# Tuning a minibinder against a Pichia ADF-H domain

The surface this binder covers is an exposed helix, with neighbouring loops and strand residues, on an ADF-H domain-containing protein from Pichia. The minibinder has 79 residues in four helices and their loops.

Target sequence: MPEVLLTTQARKTKMSQAICSIPAETKQQLRKFRLTPIKQSSRTIKTQIYKINKNEQTLQLEESLELEDLEELVEELPDNTPCFVLMNYGYTKPDGRYVSPLVGVYWRPNTAQGQIKMMYAASVELFKKEVGCNLWLECSDEEDIPDLKREIEK

Starting binder: SLEAQRELLRVRLIALQFLKGSPDKTEANLDRFLARYPLTEYQKGQARSFARAFKDDPDEFERAVRRFEAAYLRRAAQQ

Predicted structure:
């Protein structure tokens, strides 16, 4: 569109090929997830997948899951689109303490389309700042997802 | 604001210069490259995100940056 005049709302839509916003509802969901109580009886990885709504140019909670291991996460990752994964990753340390660090994973498959790749890449620092996770990891290959266990459990 | 868009464009252009001009796209070389510019830590994070995401397809990144630049220039011309 050679003569697109960007109004404030249209500019946000067009310009967030650059940066998405995080709606208040999503911020509330992130706050609740961050405050999830740690319970040793839980043996699951509490997981949330966030995706960009392209039309609204907003980050939104897409799915909440409880996983037994990271191999199960592989099955939930989109093949051709990035996403942000947030986990309360419960495990027992070698010294016997049970912990549940808040882990963020930026899934960015190499097959993602350029516009979507741009939107996610532009949003990483915003999402990281809003989430405030203990560990931030990035991955582009499904075969490497189970290996994140080593980085998380160091 | 138009000033904010200019800064966003500047960060993208710096990342593009690295992706198109550096034969060695290691994290160490990226960090050294970014240190040459007056960027905030937040802006450096943005540049790293772009460089990592488009490491293997710098032409795709260039097209996206040029679309962003064109939109910025149209807005600037209307001021």
């Amino acid at each position: 569109m050679p003569e697109v005049l960007l109004t404030t709302q249209a500019r946000k839509t067009k310009m967030s090929q650059a940066i998405c916003s995080i709606p208040a509802e999503t911020k509330q969901q992130l706050r609740k997830f961050r405050l999830t109580p740690i319970k040793q009886s839980s043996r699951t990885i509490k997981t949330q997948i966030y995706k960009i709504n392209k039309n609204e140019q907003t980050l939104q909670l897409e799915e909440s899951l409880e996983l037994e291991d990271l191999e199960e996460l592989v099955e939930e990752l989109p093949d051709n689109t990035p996403c942000f994964v947030l986990m309360n990753y419960g495990y027992t340390k070698p010294d016997g303490r049970y912990v549940s660090p808040l882990v963020g994973v930026y899934w960015r498959p190499n097959t993602a389309q350029g516009q979507i790749k741009m939107m996610y890449a532009a949003s990483v620092e915003l999402f990281k700042k809003e989430v405030g996770c203990n560990l931030w990891l990035e991955c582009s290959d499904e075969e490497d997802i189970p290996d994140l266990k080593r980085e998380i459990e160091k | 604001s138009l000033e904010a868009q200019r800064e966003l464009l500047r960060v993208r252009l710096i990342a593009l210069q690295f992706l198109k001009g550096s034969p060695d796209k290691t994290e160490a070389n990226l960090d050294r490259f970014l240190a040459r510019y007056p960027l905030t830590e937040y802006q450096k994070g943005q540049a790293r995100s772009f460089a990592r995401a488009f490491k293997d397809d710098p032409d795709e990144f260039e097209r996206a940056v040029r679309r962003f630049e064109a939109a910025y220039l149209r807005r600037a011309a209307q001021q």

The target's helix displays nonpolar Met118, Ala121 and Ala122, bordered by charged Lys117 and Glu125. However plausible they look, all structures and binding effects here are computed, not measured.

Each trial mutates the template, the best design so far, which changes only when a variant improves on it. Mutated residues always belong to the binder, and their contact partners to the target.

## 1. Asp56 to Ser, Phe68 to Lys, Gln78 to Thr

Phe68 grazes the target's Met15, while Asp56 and Gln78 have no stable partner. The predicted outcome is a loss in binding. The binder sits differently, and none of the new residues holds a contact. Replacing an aromatic ring with a charge may disturb packing, though the three effects cannot be separated.

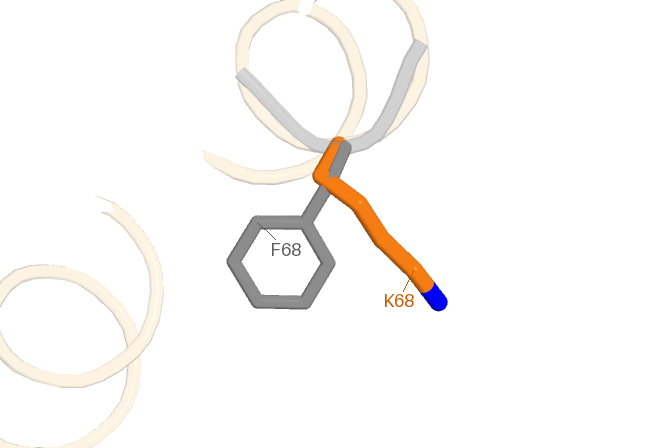
Phe68 to Lys, with the old binder overlaid on the new pose: old side chain gray, new orange, and target residues, blue elsewhere, too distant to draw. The close-ups each come from a single predicted structure, whose polar contacts are dashed; only those that persist from model to model count as bonds in the text.

## 2. Ala64 to Pro

Ala64, in helix 4, rests against the target's Met118. The variant's affinity is estimated to be far below the template's. No reliable bound arrangement emerges, probably because proline lacks the backbone hydrogen that a helix needs.

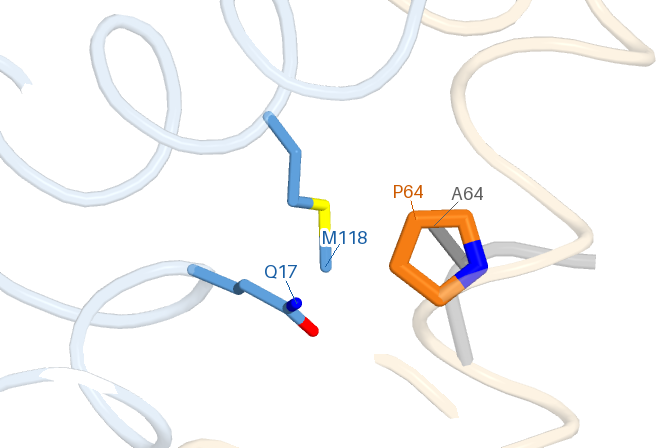
Ala64 to Pro, overlaid on the earlier pose beside target Gln17 and Met118.

## 3. Ser49 to Trp

Ser49, in helix 3, hydrogen-bonds to the backbone of the target's Ala121. Modelling indicates severely impaired binding. The binder cannot be placed with confidence, suggesting that tryptophan is too bulky for so close an approach.

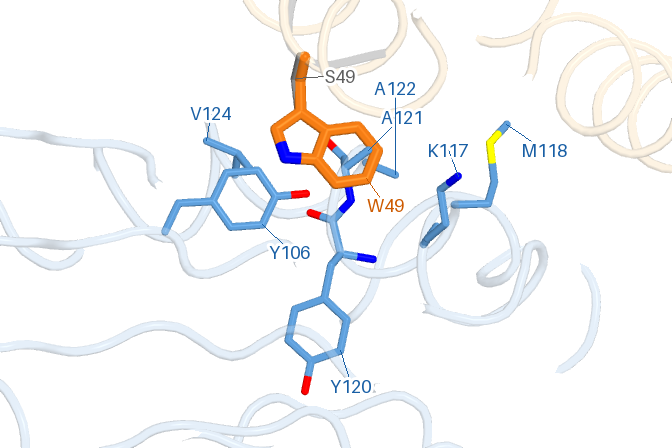
Ser49 to Trp, overlaid on the earlier pose near target Tyr120, Ala121 and Val124.

## 4. Tyr42 to Leu, Arg52 to Glu, Phe54 to Val

Along helix 3, Tyr42 touches the target's Glu125, Arg52 forms a salt bridge with Glu138, and Phe54 covers Lys117 and Met118. Against the template, computed affinity is much lower. No convincing pose remains. Repulsion from Glu138 and the loss of two rings could each contribute.

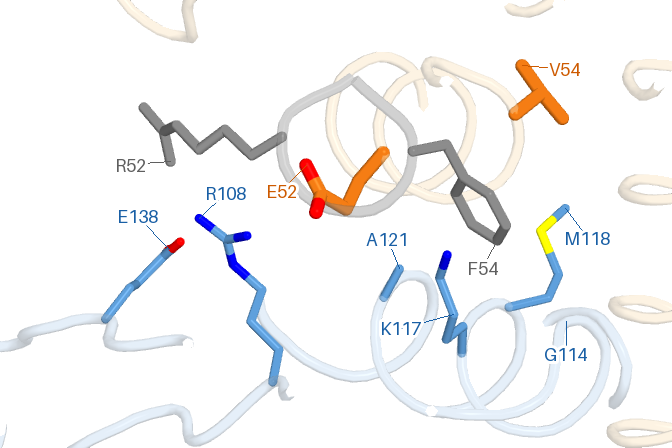
Phe54 to Val and Arg52 to Glu, overlaid on the earlier pose near target Lys117, Met118 and Glu138.

## 5. Phe61 to Val, Phe68 to Ile, Arg74 to Tyr

In helix 4, Phe61 meets the target's Met118, Phe68 brushes Met15, and Arg74 has no lasting contact. There is reason to expect much weaker binding. The binder's placement becomes uncertain, perhaps because smaller side chains leave gaps where the rings were.

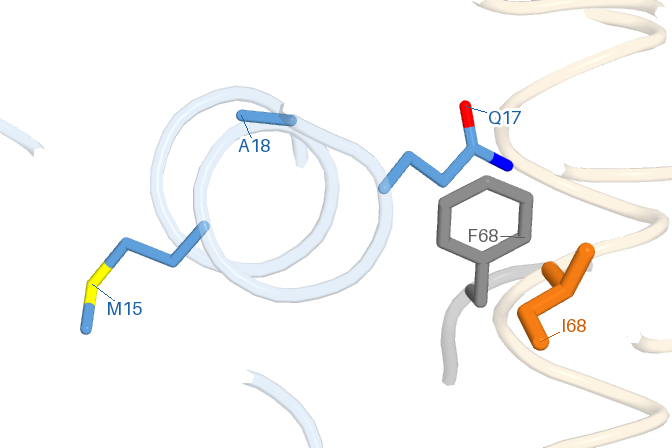
Phe68 to Ile, with target Met15, Gln17 and Ala18.

## 6. Ser49 to Ile, Phe50 to Tyr, Glu60 to Asp

Ser49 bonds to the target's Ala121, Phe50 covers Met118, Ala121 and Ala122, and Glu60 engages Gly114 and Lys117. With these mutations, the binder is predicted to grip far worse. There is no dependable pose to inspect. Crowding at 49, a buried hydroxyl at 50 and shorter reach at 60 are all possible causes.

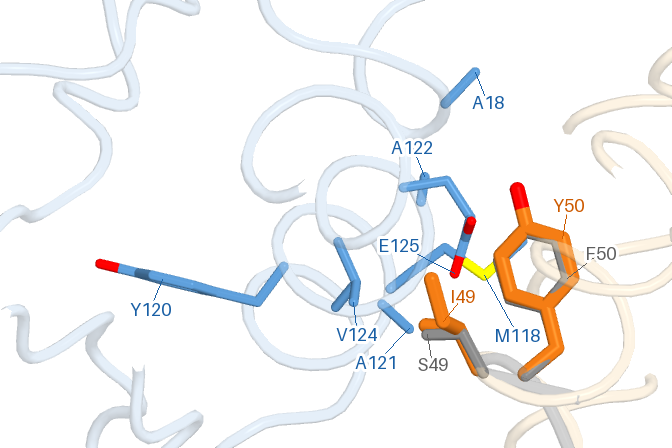
Phe50 to Tyr and Ser49 to Ile, overlaid on the earlier pose near target Met118, Ala121 and Ala122.

## 7. Lys25 to Leu

Lys25 lies in a loop with no persistent target contact. The predicted outcome is a large improvement in binding, and this variant becomes the template. Leu25 also stays off the target, but the pose shifts: binder Gln5 and Ala71 reach target Gln17, while binder Glu60 stops packing against Gly114. The effect seems indirect, and contacts at position 25 do not explain it.

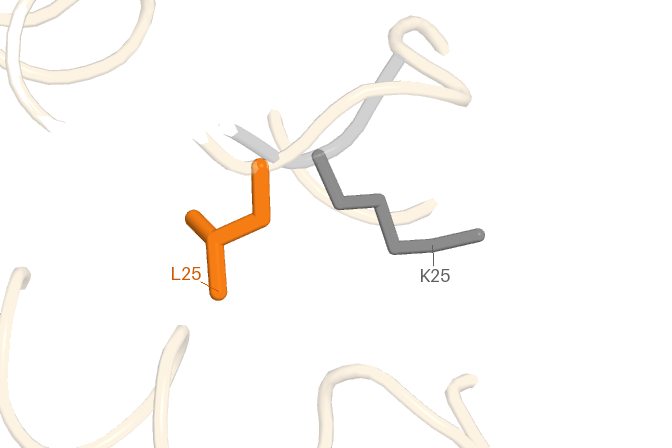
Lys25 to Leu, with no target residue near enough to draw.

## 8. Arg12 to Leu, Phe33 to His, Ala64 to Val

Arg12 and Ala64 both touch the target's Met118, while Phe33, in helix 2, is outside the interface. Affinity is estimated to be higher than the template's, so all three mutations carry forward. Leu12 keeps the Met118 contact, and Val64 spans Met15, Gly114 and Met118. In the shifted pose, binder Gln46 bonds to the backbone of Ala122. More hydrophobic surroundings plausibly suit the target's Met118, though no single mutation can be credited.

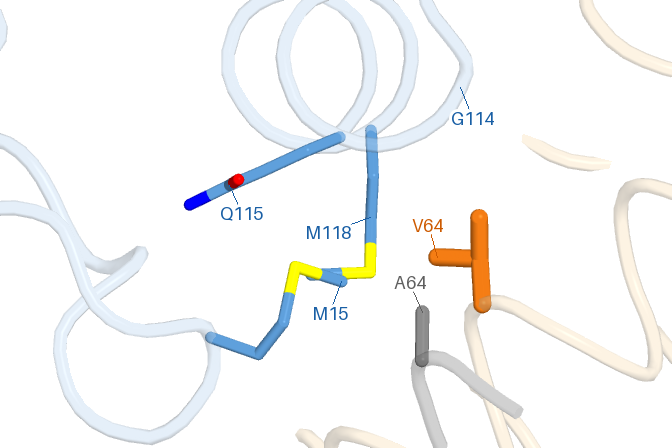
Ala64 to Val, with target Met15, Gly114, Gln115 and Met118.

## 9. Phe50 to Ala

Phe50 lies across the target's Met118, Ala121 and Ala122. Modelling indicates essentially unaltered binding, and the template stays. Ala50 only skims Ala121, but the binder shifts, bringing its Leu8 to Ala122, Ala4 to Gln17 and Thr40 to target Lys12. These contacts may offset the missing ring.

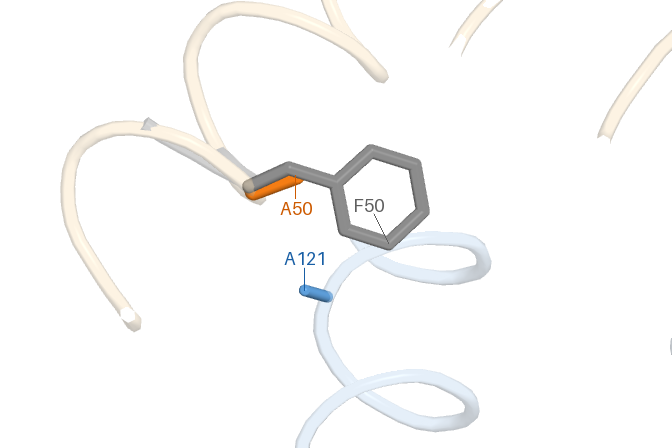
Phe50 to Ala beside target Ala121, with the old binder overlaid on the new pose.

## 10. Tyr42 to Trp, Phe54 to Ala, Ala71 to Gly

Tyr42 touches the target's Glu125 and Lys129, Phe54 covers Gly114, Lys117 and Met118, and Ala71 meets Ser16. Computed affinity falls far below the template's. Trp42 adds Leu126, but Ala54 and Gly71 lose touch with the target. Removing the ring at 54 is a plausible cause, and glycine may also loosen helix 4.

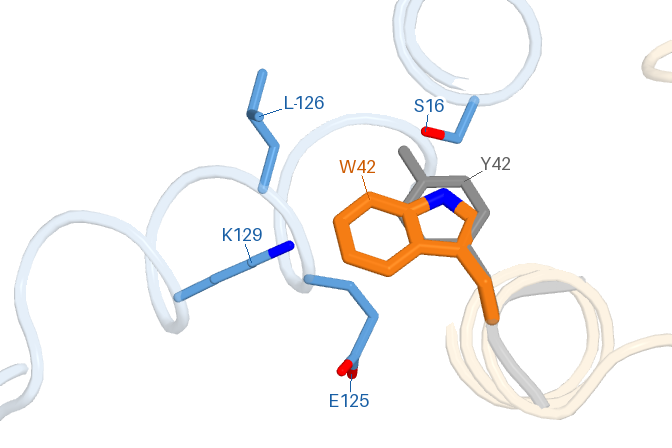
Tyr42 to Trp near target Glu125, Leu126 and Lys129, with the old binder overlaid on the new pose.

## 11. Gln5 to Leu, Leu8 to Phe, Ala71 to Leu

Gln5 bonds to the backbone of the target's Ser16, Ala71 leans on that serine, and Leu8 touches Ile19. Binding is expected to be neither stronger nor weaker. Phe8 extends to Met118 and Ala122, while Leu5 and Leu71 find no stable partner, so gains and losses may cancel.

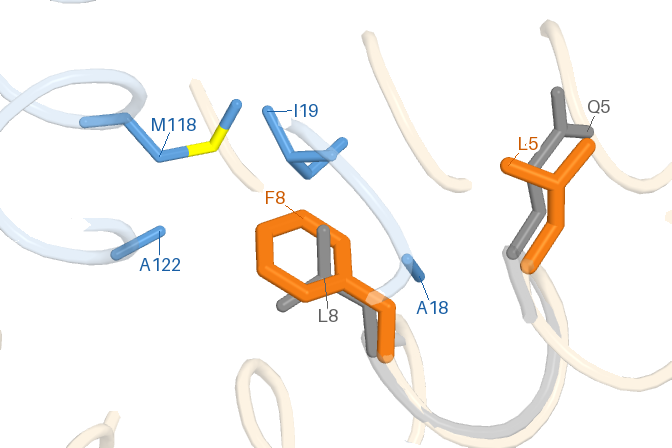
Leu8 to Phe and Gln5 to Leu near target Ile19, Met118 and Ala122, with the old binder overlaid on the new pose.

## 12. Phe50 to Leu, Ala51 to Phe, Arg67 to Glu

Phe50 covers the target's Met118, Ala121 and Ala122, Ala51 has no regular partner, and Arg67 grazes Met15. With these mutations, the binder is predicted to grip better, and it becomes the template. Leu50 retains Met118 and Ala121, Glu67 rests against Gln115, and Phe51 stays off the target. Binder Ser1 and Ala4 reach Gln17, and Leu8 reaches Ala122. The gain may reflect this overall reseating.

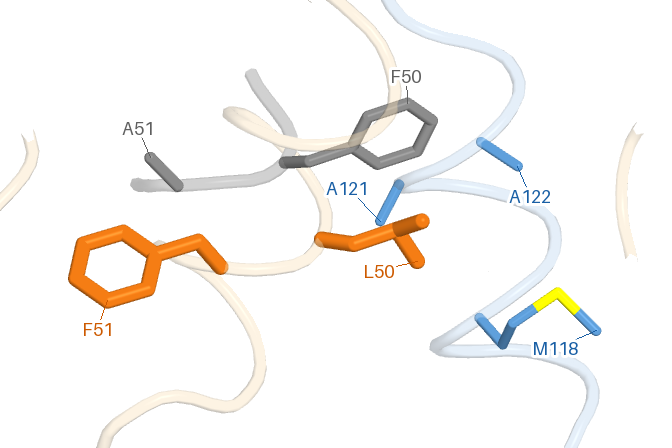
Phe50 to Leu and Ala51 to Phe, with target Met118, Ala121 and Ala122.

## 13. Leu50 to Ile

Leu50 contacts the target's Met118 and Ala121. The predicted outcome is no appreciable change in binding, so leucine stays. Ile50 touches only Ala121, while binder Glu67 gains a hydrogen bond to Gln115. The exact shape of a nonpolar side chain seems to matter little here.

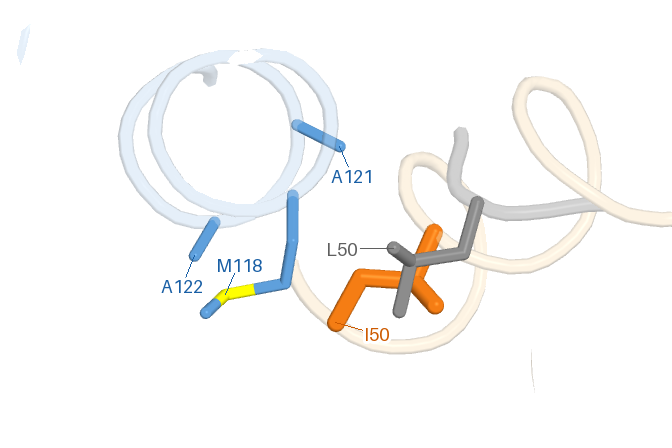
Leu50 to Ile, with target Met118, Ala121 and Ala122.

## 14. Ala53 to Phe, Glu60 to Asp, Phe68 to Leu

Ala53's backbone bonds to the target's Lys117. Glu60 pairs with that lysine and contacts Gln113 and Gly114, while Phe68 now lies against Ile19 and Met118. Affinity is estimated to be far lower than the template's. Phe53 reaches Pro82, Tyr106 and Arg108, among others, but Asp60 and Leu68 keep only glancing contacts. The new ring may displace the binder, and the smaller side chains may fall short of their partners.

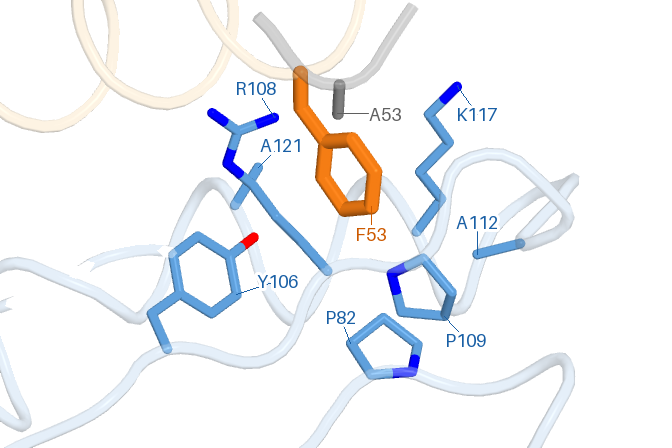
Ala53 to Phe, with target Pro82, Tyr106, Arg108, Lys117 and Ala121.

## 15. Tyr42 to His, Ala53 to Ile, Phe68 to Glu

Tyr42 touches the target's Ser16, Glu125 and Leu126, Ala53 bonds to Lys117, and Phe68 bridges Ile19 and Met118. Modelling indicates greatly impaired binding. His42 loses Ser16, Ile53 presses against Arg108, Lys117 and Ala121, and Glu68 makes only faint contacts. A charge probably substitutes poorly for the ring at 68, and bulk at 53 may add to the cost.

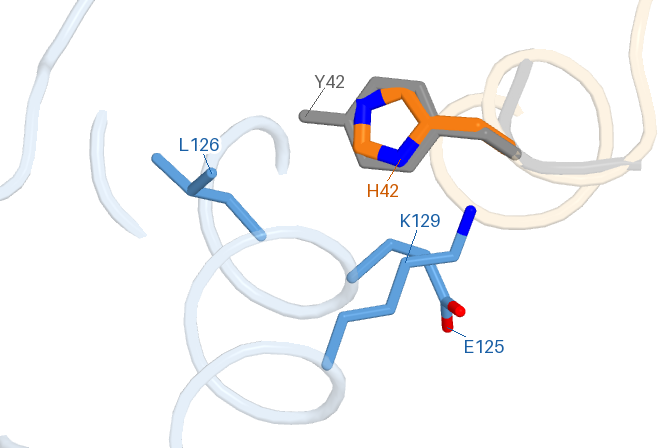
Tyr42 to His near target Glu125, Leu126 and Lys129, with the old binder overlaid on the new pose.

## 16. Ser1 to Gly

Ser1 hydrogen-bonds to the target's Gln17. Computed affinity is similar to the template's. Gly1 loses the bond, which suggests that an exposed contact at a flexible chain end is worth little.

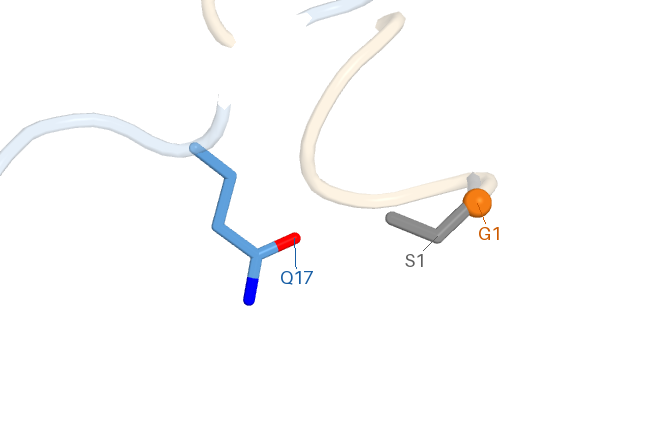
Ser1 to Gly, with target Gln17.

## 17. Ala4 to Asn

Ala4, in helix 1, touches the target's Gln17. There is reason to expect about the same binding strength. Asn4 contacts Ser16, Gln17 and Ala18 and bonds to the Ala18 backbone, while binder Ser1 releases Gln17. Trading one hydrogen bond for another may bring no net benefit.

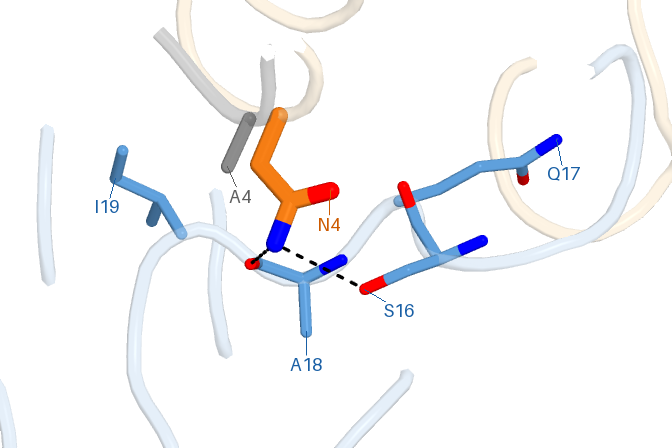
Ala4 to Asn, with target Ser16, Gln17, Ala18 and Ile19.

## 18. Leu50 to Glu

Leu50 sits on the target's Met118 and Ala121. With this mutation, the binder is predicted to grip far worse. Glu50 keeps both contacts and even bonds to the Ala122 backbone, but binder Ser49 loses Val124, and Arg52 loses its bond to Arg108 and its packing against Glu138. Burying a charge on a nonpolar patch probably costs more than the new bond repays.

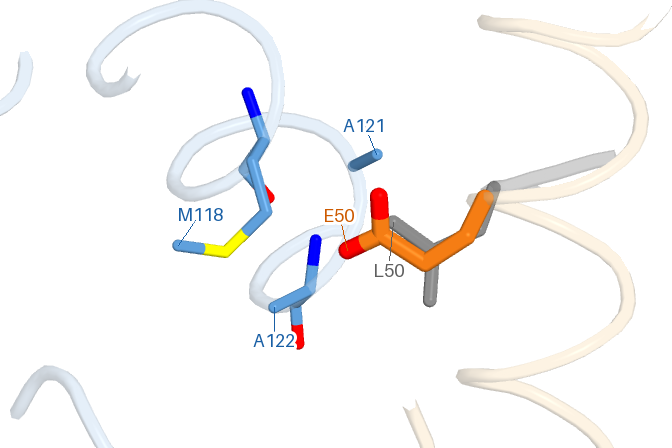
Leu50 to Glu, with target Met118, Ala121 and Ala122.

## The resulting design

The best design is the variant from trial 12, predicted to bind far better than the start. It carries Arg12 to Leu, Lys25 to Leu, Phe33 to His, Phe50 to Leu, Ala51 to Phe, Ala64 to Val and Arg67 to Glu.

Final binder: SLEAQRELLRVLLIALQFLKGSPDLTEANLDRHLARYPLTEYQKGQARSLFRAFKDDPDEFERVVREFEAAYLRRAAQQ

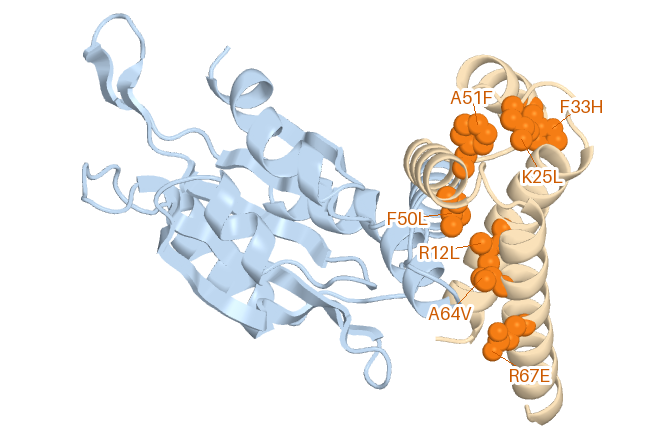
The final complex, with the target pale blue, the binder pale orange and mutated side chains as orange spheres.

## What this target wants from a binder

The predictions favor hydrophobic cover for the target's Met118 and nearby Ile19, Ala121 and Ala122, supplied by binder Leu8, Leu12, Leu50, Phe54, Val64 and Phe68. Position 50 accepts nonpolar side chains of several sizes. Around this patch, the favored design pairs binder Glu60 with target Lys117, Arg52 with Glu138, and Gln46 with the Ala122 backbone, while its Tyr42 covers Glu125 and Leu126. Leucine at binder position 25 is strongly favored despite lying outside the interface.

The predictions argue against glutamate at binder position 50, proline at 64 and tryptophan at 49. They also disfavor enlarging Ala53, shortening Glu60, reversing Arg52's charge and replacing Phe54 or Phe68, although that evidence comes only from combined mutations. Additional contacts alone do not ensure better predicted binding.